Researcher: The target is a DUF1840 domain-containing protein from a Pseudomonadales bacterium: MLIRFKSDKSGSFIMQESVAAPLLRMMGMSGGTEGAVSEDALRAALQHLEAALAAEQQPQQEREEDDEGEDEEEPVIGLAVRATPLLEMLRKAQAADGYVMWQPD

The starting design is an 81-residue minibinder: SKKLERKIERLEKAVEKEGEELYKEYKEVFEKKKEKVKGAENEEEAIKEIKEEYRDYYKKNLDSLIEISEKELEKILKEYQ

A model of the two together, with the target as the first chain:
Amino acid sequence: MLIRFKSDKSGSFIMQESVAAPLLRMMGMSGGTEGAVSEDALRAALQHLEAALAAEQQPQQEREEDDEGEDEEEPVIGLAVRATPLLEMLRKAQAADGYVMWQPD
Amino acid sequence: SKKLERKIERLEKAVEKEGEELYKEYKEVFEKKKEKVKGAENEEEAIKEIKEEYRDYYKKNLDSLIEISEKELEKILKEYQ
């Protein structure tokens, strides 16, 4: 299933539910395929998403690097890549007092 | 150094994997949307619009992959200045 993200401050885009669901959970959304944020909820959602992505980019690998003797694990970039269009949309909406919504496409 | 080379190699592998997953998703989404308009009166025009929208979706994600990859490489190179 495809989820479409819309804003009054940005062009829309789509992503698969399997990608959108983790990102929406990071925004603090309780679930479902439809919702909207504005004002304080938009600010909170953006802050939560940014914090959650930053935590994923700080893997325990940096603390275990010498303990395991290998730096064998791959960098985690996949979800951050997929989040970028959503982050841009949220940031533009926050800066311009807009909204962001999502729904099944 | 050898440690630097290993970090760059792991980044390259992660980038390649993400690009492959992105392309696979693009193909799957495009095929699903094409099937929905199969047999419609305006099928050819609808397919053209689907192609344009999903090409733009793929390009947006690909540009993001390139940007994030460049930032990660920068971090690695700074670590070994």

Where do they meet?

Modeller: The binder's two helices lie across the target's strands at L2, R4 and F13 to Q16, a helix carrying V81, R82, T84 and P85, and an acidic loop running through E72 and E74 to I77. All structures and binding outcomes here are computed, not measured.

Researcher: The first trial puts A14V into the binder's first helix. Is that a substitution I'd regret ordering?

Modeller: No, it is predicted to improve binding. Alanine only grazes the target's E74, P75 and I77, whereas valine rests against E74 and I77, probably filling spare room by the loop. The binder's E18 also gains a salt bridge to target R82, and the binder's E72 meets target I77. A14V is carried forward.

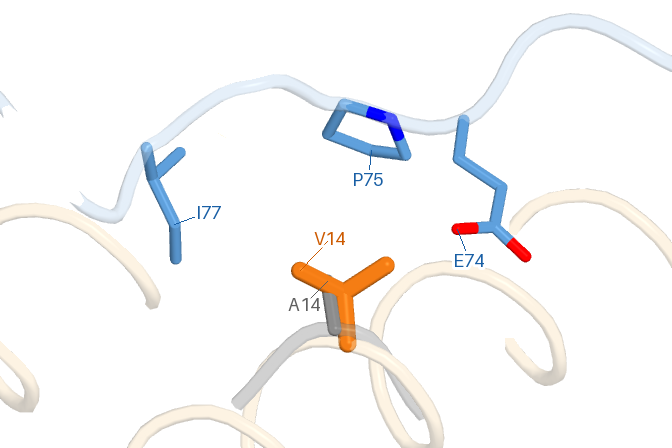
A14V beside target E74, P75 and I77, with the old side chain gray, the new one orange and target residues blue. In every panel, a dashed line is a polar contact in that particular model; only those that persist from model to model count as bonds in the text.

Researcher: Is the variant with E25L and E72D predicted to bind more strongly?

Modeller: No, it appears to bind far more weakly, with no reliable placement on the target. The binder's E25, in the first helix, forms a salt bridge with target R82, which leucine cannot do. Its E72, in the second, leans on target I77, which a shorter aspartate might miss. Either loss could be responsible.

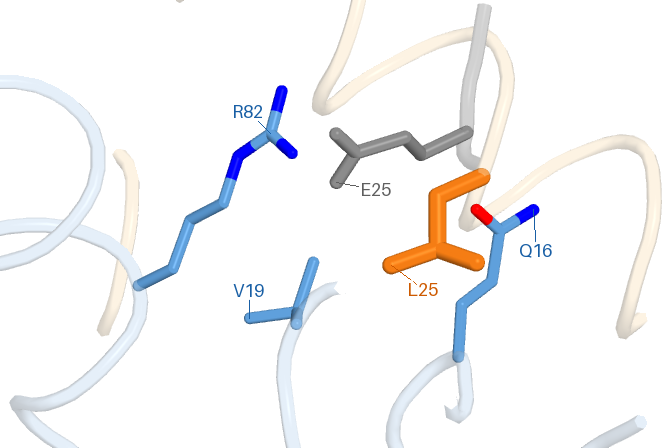
E25L with target Q16, V19 and R82.

Researcher: Should V14K be considered a downgrade from the best design so far?

Modeller: Yes, a large predicted downgrade. Lysine still touches target I77 but gives up valine's contact with E74, and the binder's E72 loses I77. Despite the acidic loop nearby, this spot seems to favor compact nonpolar packing over a long, charged side chain.

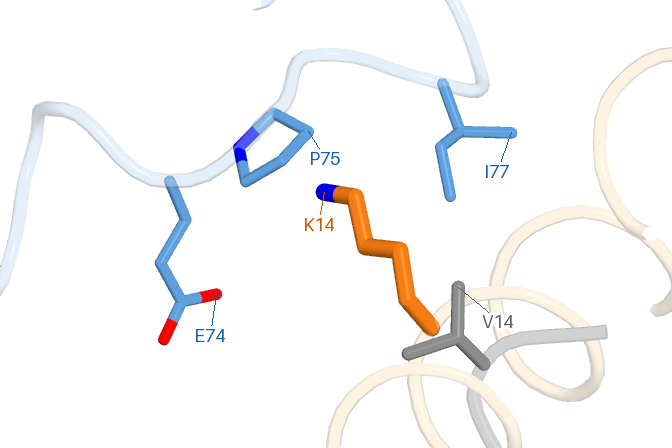
V14K with target E74, P75 and I77.

Researcher: In which direction do K13R and K33Q, both in the first helix, push binding?

Modeller: Upward, in the prediction. Position 13 makes no lasting target contact with either residue. K33 pairs with target D105 but also sits near the like charge of target R4. Glutamine keeps the packing on target I14 and hydrogen-bonds to D105, while the binder's K36 takes up a salt bridge to D105 and its E53 gains a hydrogen bond to target S12. Relief of repulsion is plausible, though neither substitution is tested alone. Both are kept.

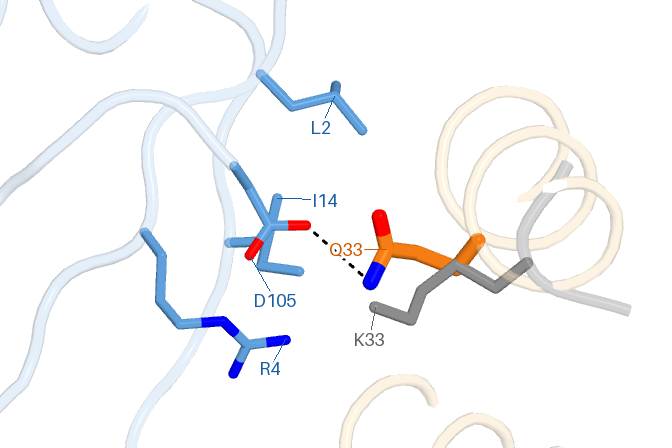
K33Q with target L2, R4, I14 and D105.

Researcher: Is K7L an improvement or a regression over the best design so far?

Modeller: A large regression in predicted binding. Neither residue at this early position in the first helix touches the target consistently. Farther along, the binder's E25 shifts its packing from target R82 to Q16, but the contacts don't really explain the drop.

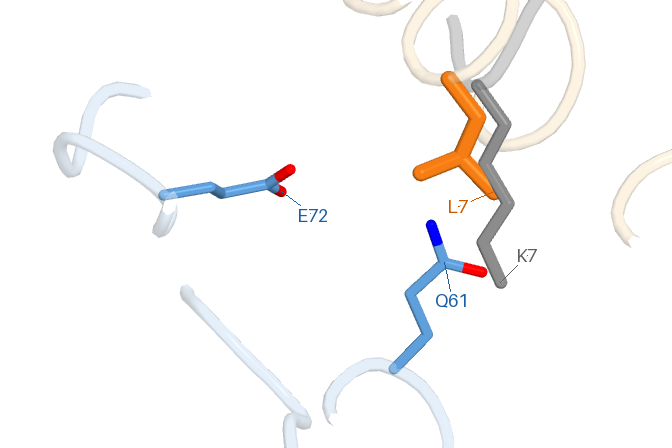
K7L with target Q61 and E72.

Researcher: What happens to binding with V14I and L22D?

Modeller: It likely falls sharply, and the complex has no dependable predicted arrangement. Isoleucine adds bulk where valine fits against target E74 and I77. Aspartate puts a charge where the binder's L22 lies against target R82. Losing that greasy surface may be costly, but the two effects cannot be separated.

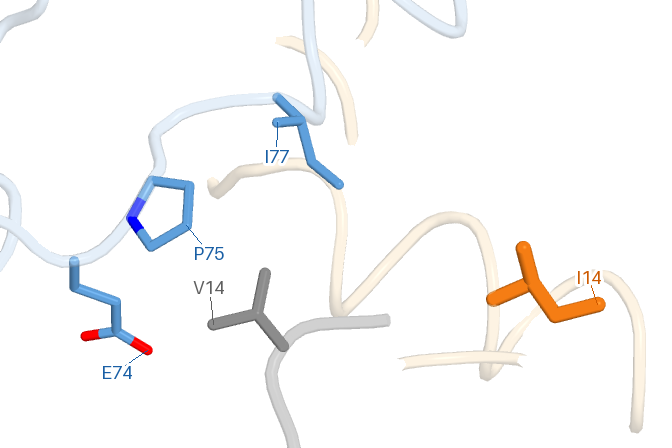
V14I, laid onto the earlier design's pose, with target E74, P75 and I77.

Researcher: Would I regret ordering E25Q with L65I?

Modeller: Probably; predicted binding gets much worse, and the binder's position becomes uncertain. Glutamine retains E25's size but lacks the charge for a salt bridge to target R82. In the second helix, isoleucine branches closer to the backbone than L65 and may fit target V81 less well. Either could account for it.

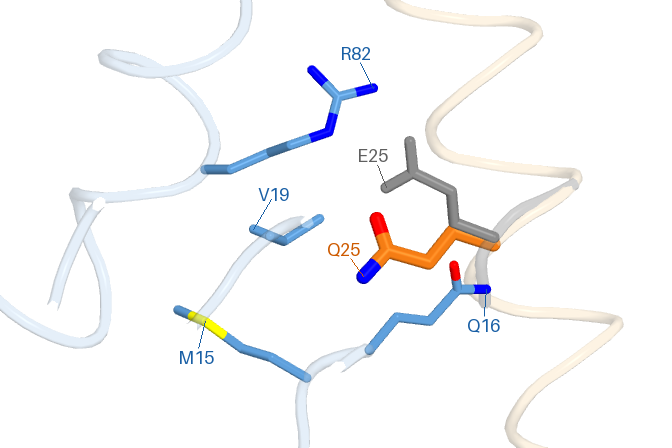
E25Q, laid onto the earlier design's pose, with target M15, Q16, V19 and R82.

Researcher: Is the variant with E18R and E28Q, both in the first helix, predicted to bind more strongly?

Modeller: No, it appears to bind much more weakly. E18 lies against target I77 and pairs with R82; arginine instead pairs with target E74 and touches G78. Q28 only brushes target Q16, to which E28 hydrogen-bonds. The binder's V14 also loses I77, and its E25 shifts its packing from R82 to Q16. The new salt bridge apparently cannot offset these losses, though the blame can't be divided.

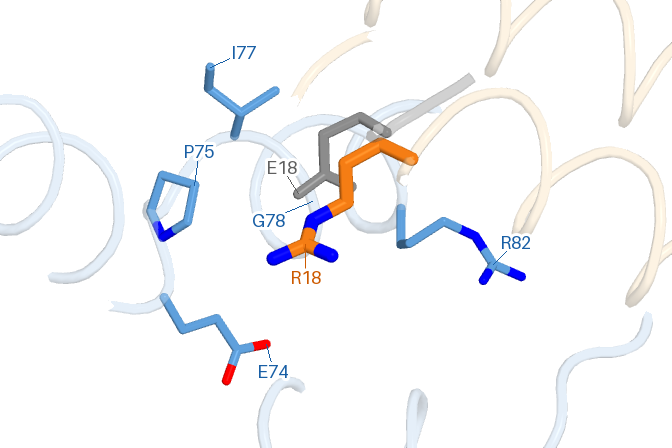
E18R with target E74, P75, I77, G78 and R82.

Researcher: Would E28M alone count as a downgrade from the best design so far?

Modeller: Yes, it is a predicted downgrade. Methionine lies against target L2 and Q16, and the binder's E25 also picks up Q16, but E28's hydrogen bond to Q16 is gone. That polar interaction seems worth more than the extra packing.

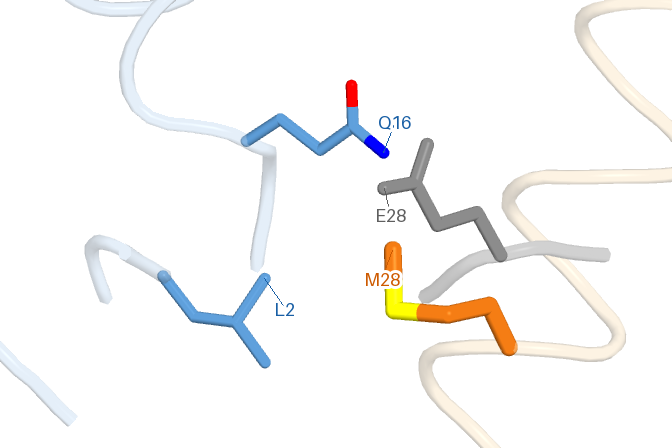
E28M with target L2 and Q16.

Researcher: Which way does K75H push binding?

Modeller: Downward, as modelled. K75, late in the second helix, only skims target Q57, and histidine makes no consistent contact. Losing positive charge near an acidic target might matter, but so faint a contact explains little.

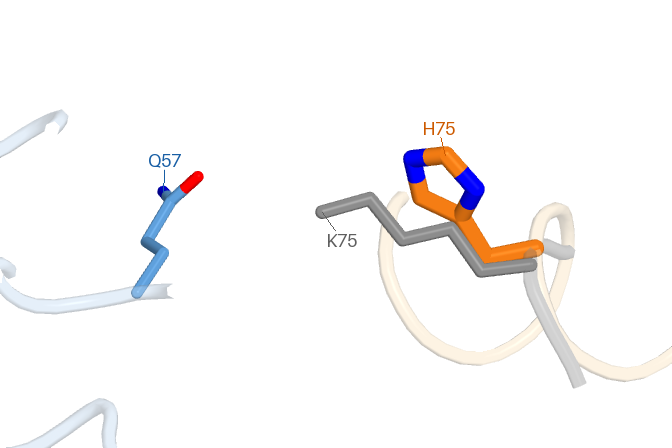
K75H with target Q57.

Researcher: Is E53V an improvement or a regression?

Modeller: A large predicted regression, with no convincing bound arrangement. From the second helix, E53 forms a salt bridge with target R4 and a hydrogen bond with S12. Valine can make neither, which suggests this carboxylate helps anchor the binder to the target's strands.

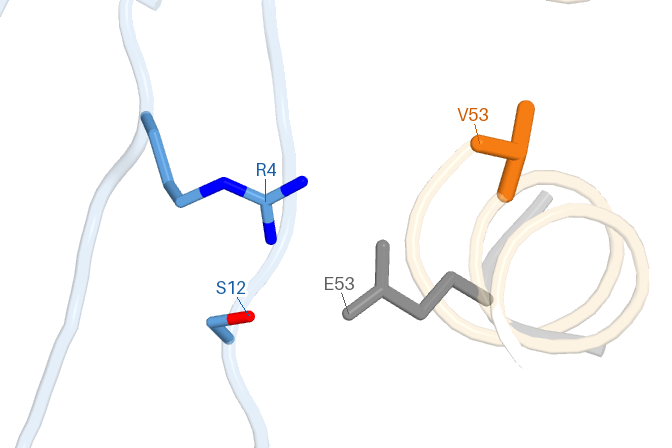
E53V, laid onto the earlier design's pose, with target R4 and S12.

Researcher: What happens to binding in the S64I variant?

Modeller: It likely goes down a long way. S64, in the second helix, sits against target V81 and T84 and hydrogen-bonds to T84. Isoleucine loses that bond while extending its packing to P85. Elsewhere, the binder's E25 gains a hydrogen bond to the backbone of target Q16 but stops packing on R82, E18 loses its bridge to R82, and E53 loses target S12. The added bulk may nudge the whole binder out of position.

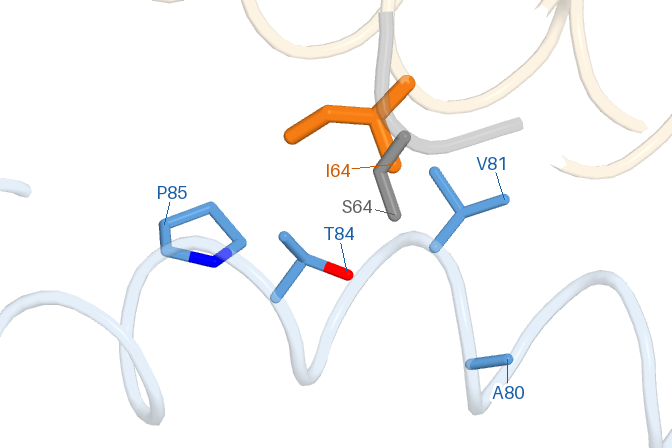
S64I with target A80, V81, T84 and P85.

Researcher: Is R10Y, in the first helix, something I'd regret ordering?

Modeller: Probably; binding is predicted to get much worse. Both residues lie against target E72, and tyrosine adds hydrogen bonds to the backbone of target E72 and E73. Those contacts don't explain the loss, but removing a positive charge beside such an acidic loop might.

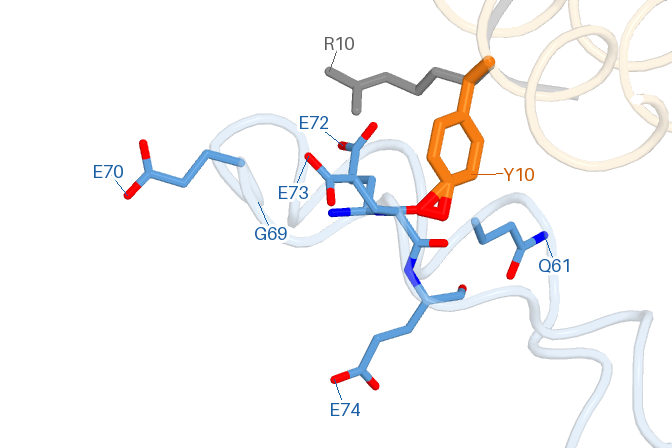
R10Y with target Q61, G69, E70, E72, E73 and E74.

Researcher: Is the L65S variant predicted to bind more strongly?

Modeller: No, it appears far weaker, and no trustworthy complex emerges. L65 covers target V81, and a small polar serine would leave that hydrophobic patch poorly covered. With no other substitution involved, this is direct support for leucine's role.

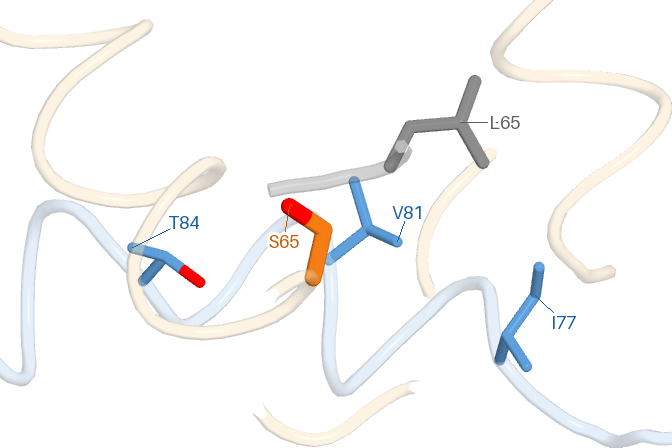
L65S, laid onto the earlier design's pose, with target I77, V81 and T84.

Researcher: Should K32P with L65I be considered a downgrade?

Modeller: Yes, a large predicted downgrade, again without a reliable placement. The binder's K32 rests on target L2, and proline could both remove that contact and kink the first helix. L65I alters the fit against target V81. It has now appeared in two poorly scoring pairs, but never alone, so its own cost is unknown.

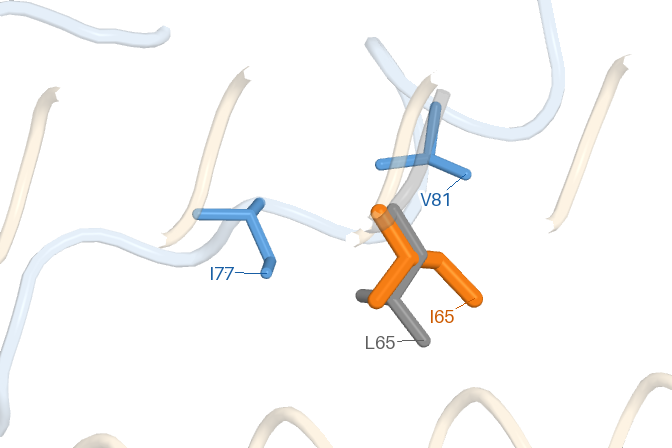
L65I with target I77 and V81.

Researcher: In which direction does S64G push binding?

Modeller: Upward, by the prediction. Glycine gives up serine's hydrogen bond to target T84 and makes only faint contact with V81 and T84, while the binder's V29 gains contact with target Q16. Together with S64I, this suggests that room matters more here than the hydrogen bond, perhaps letting the helices settle together. S64G is carried forward.

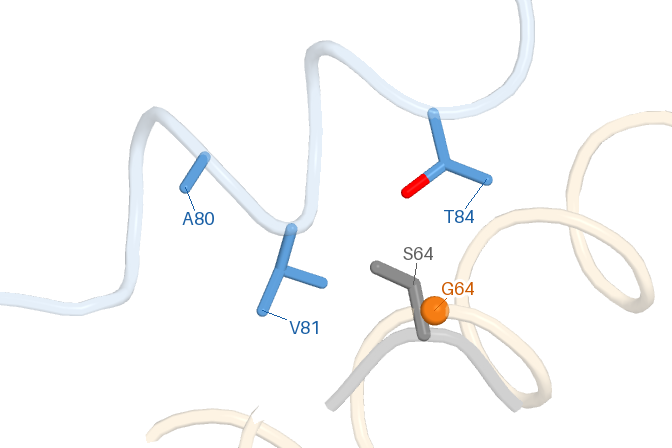
S64G with target A80, V81 and T84.

Researcher: Is K3R an improvement or a regression over the best design so far?

Modeller: Neither; it is predicted to perform on par. Near the binder's N-terminus, K3 lies against target D67 and forms a salt bridge, whereas arginine hardly reaches it. That peripheral pairing seems dispensable, at least while the positive charge remains. K3 stays.

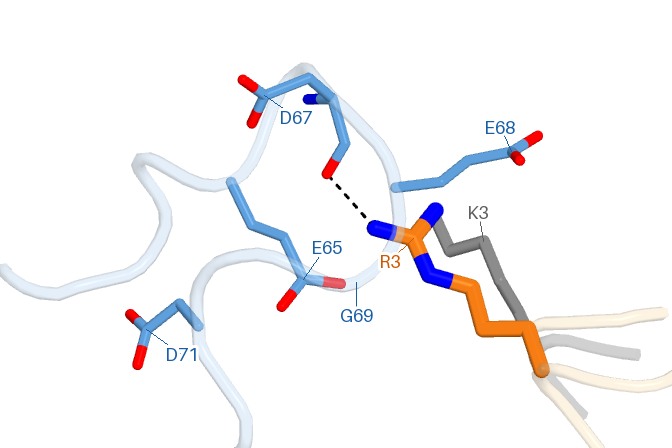
K3R with target E65, D67, E68, G69 and D71.

Researcher: Which design comes out best overall?

Modeller: The one carrying K13R, A14V, K33Q and S64G. It has a confidently modelled interface and is predicted to bind far better than the start. Its sequence is: SKKLERKIERLERVVEKEGEELYKEYKEVFEKQKEKVKGAENEEEAIKEIKEEYRDYYKKNLDGLIEISEKELEKILKEYQ

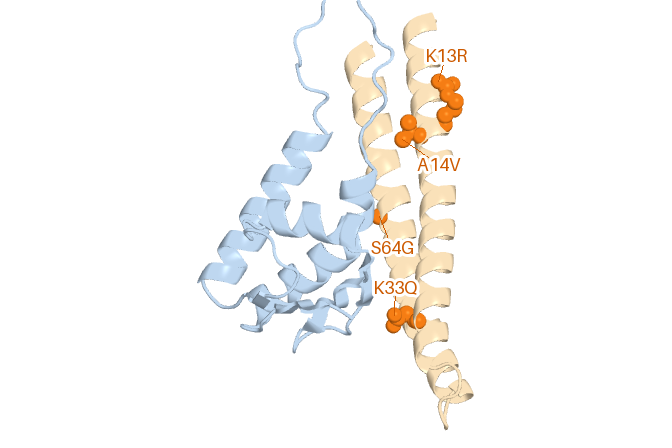
The whole final complex, with the target pale blue, the binder pale orange and side chains that differ from the start as orange spheres.

Researcher: So what does this target want from a binder?

Modeller: The predictions favor a well-fitted hydrophobic center: the binder's V14 against target I77, L22 and L65 against V81, and I68 against both, though I68 is untested. Position 64, facing target V81 and T84, does best with no side chain.

Around that center they favor matched charges. The binder's E18 and E25 pair with target R82, although neither is changed alone, and its E53 pairs with target R4. Its R10 faces the acidic loop, and its E28 hydrogen-bonds to target Q16. Near target R4 and D105, a neutral polar residue at 33 with lysine at 36 looks suitable, with the caveat that K33Q arrives alongside K13R.

They disfavor bulk at 64, lysine at 14, serine at 65, and trading the charged residues at 10, 28 or 53 for hydrophobic or aromatic ones, even when new contacts appear. The lysines at 7 and 75 also seem worth keeping, despite having little or no contact with the target.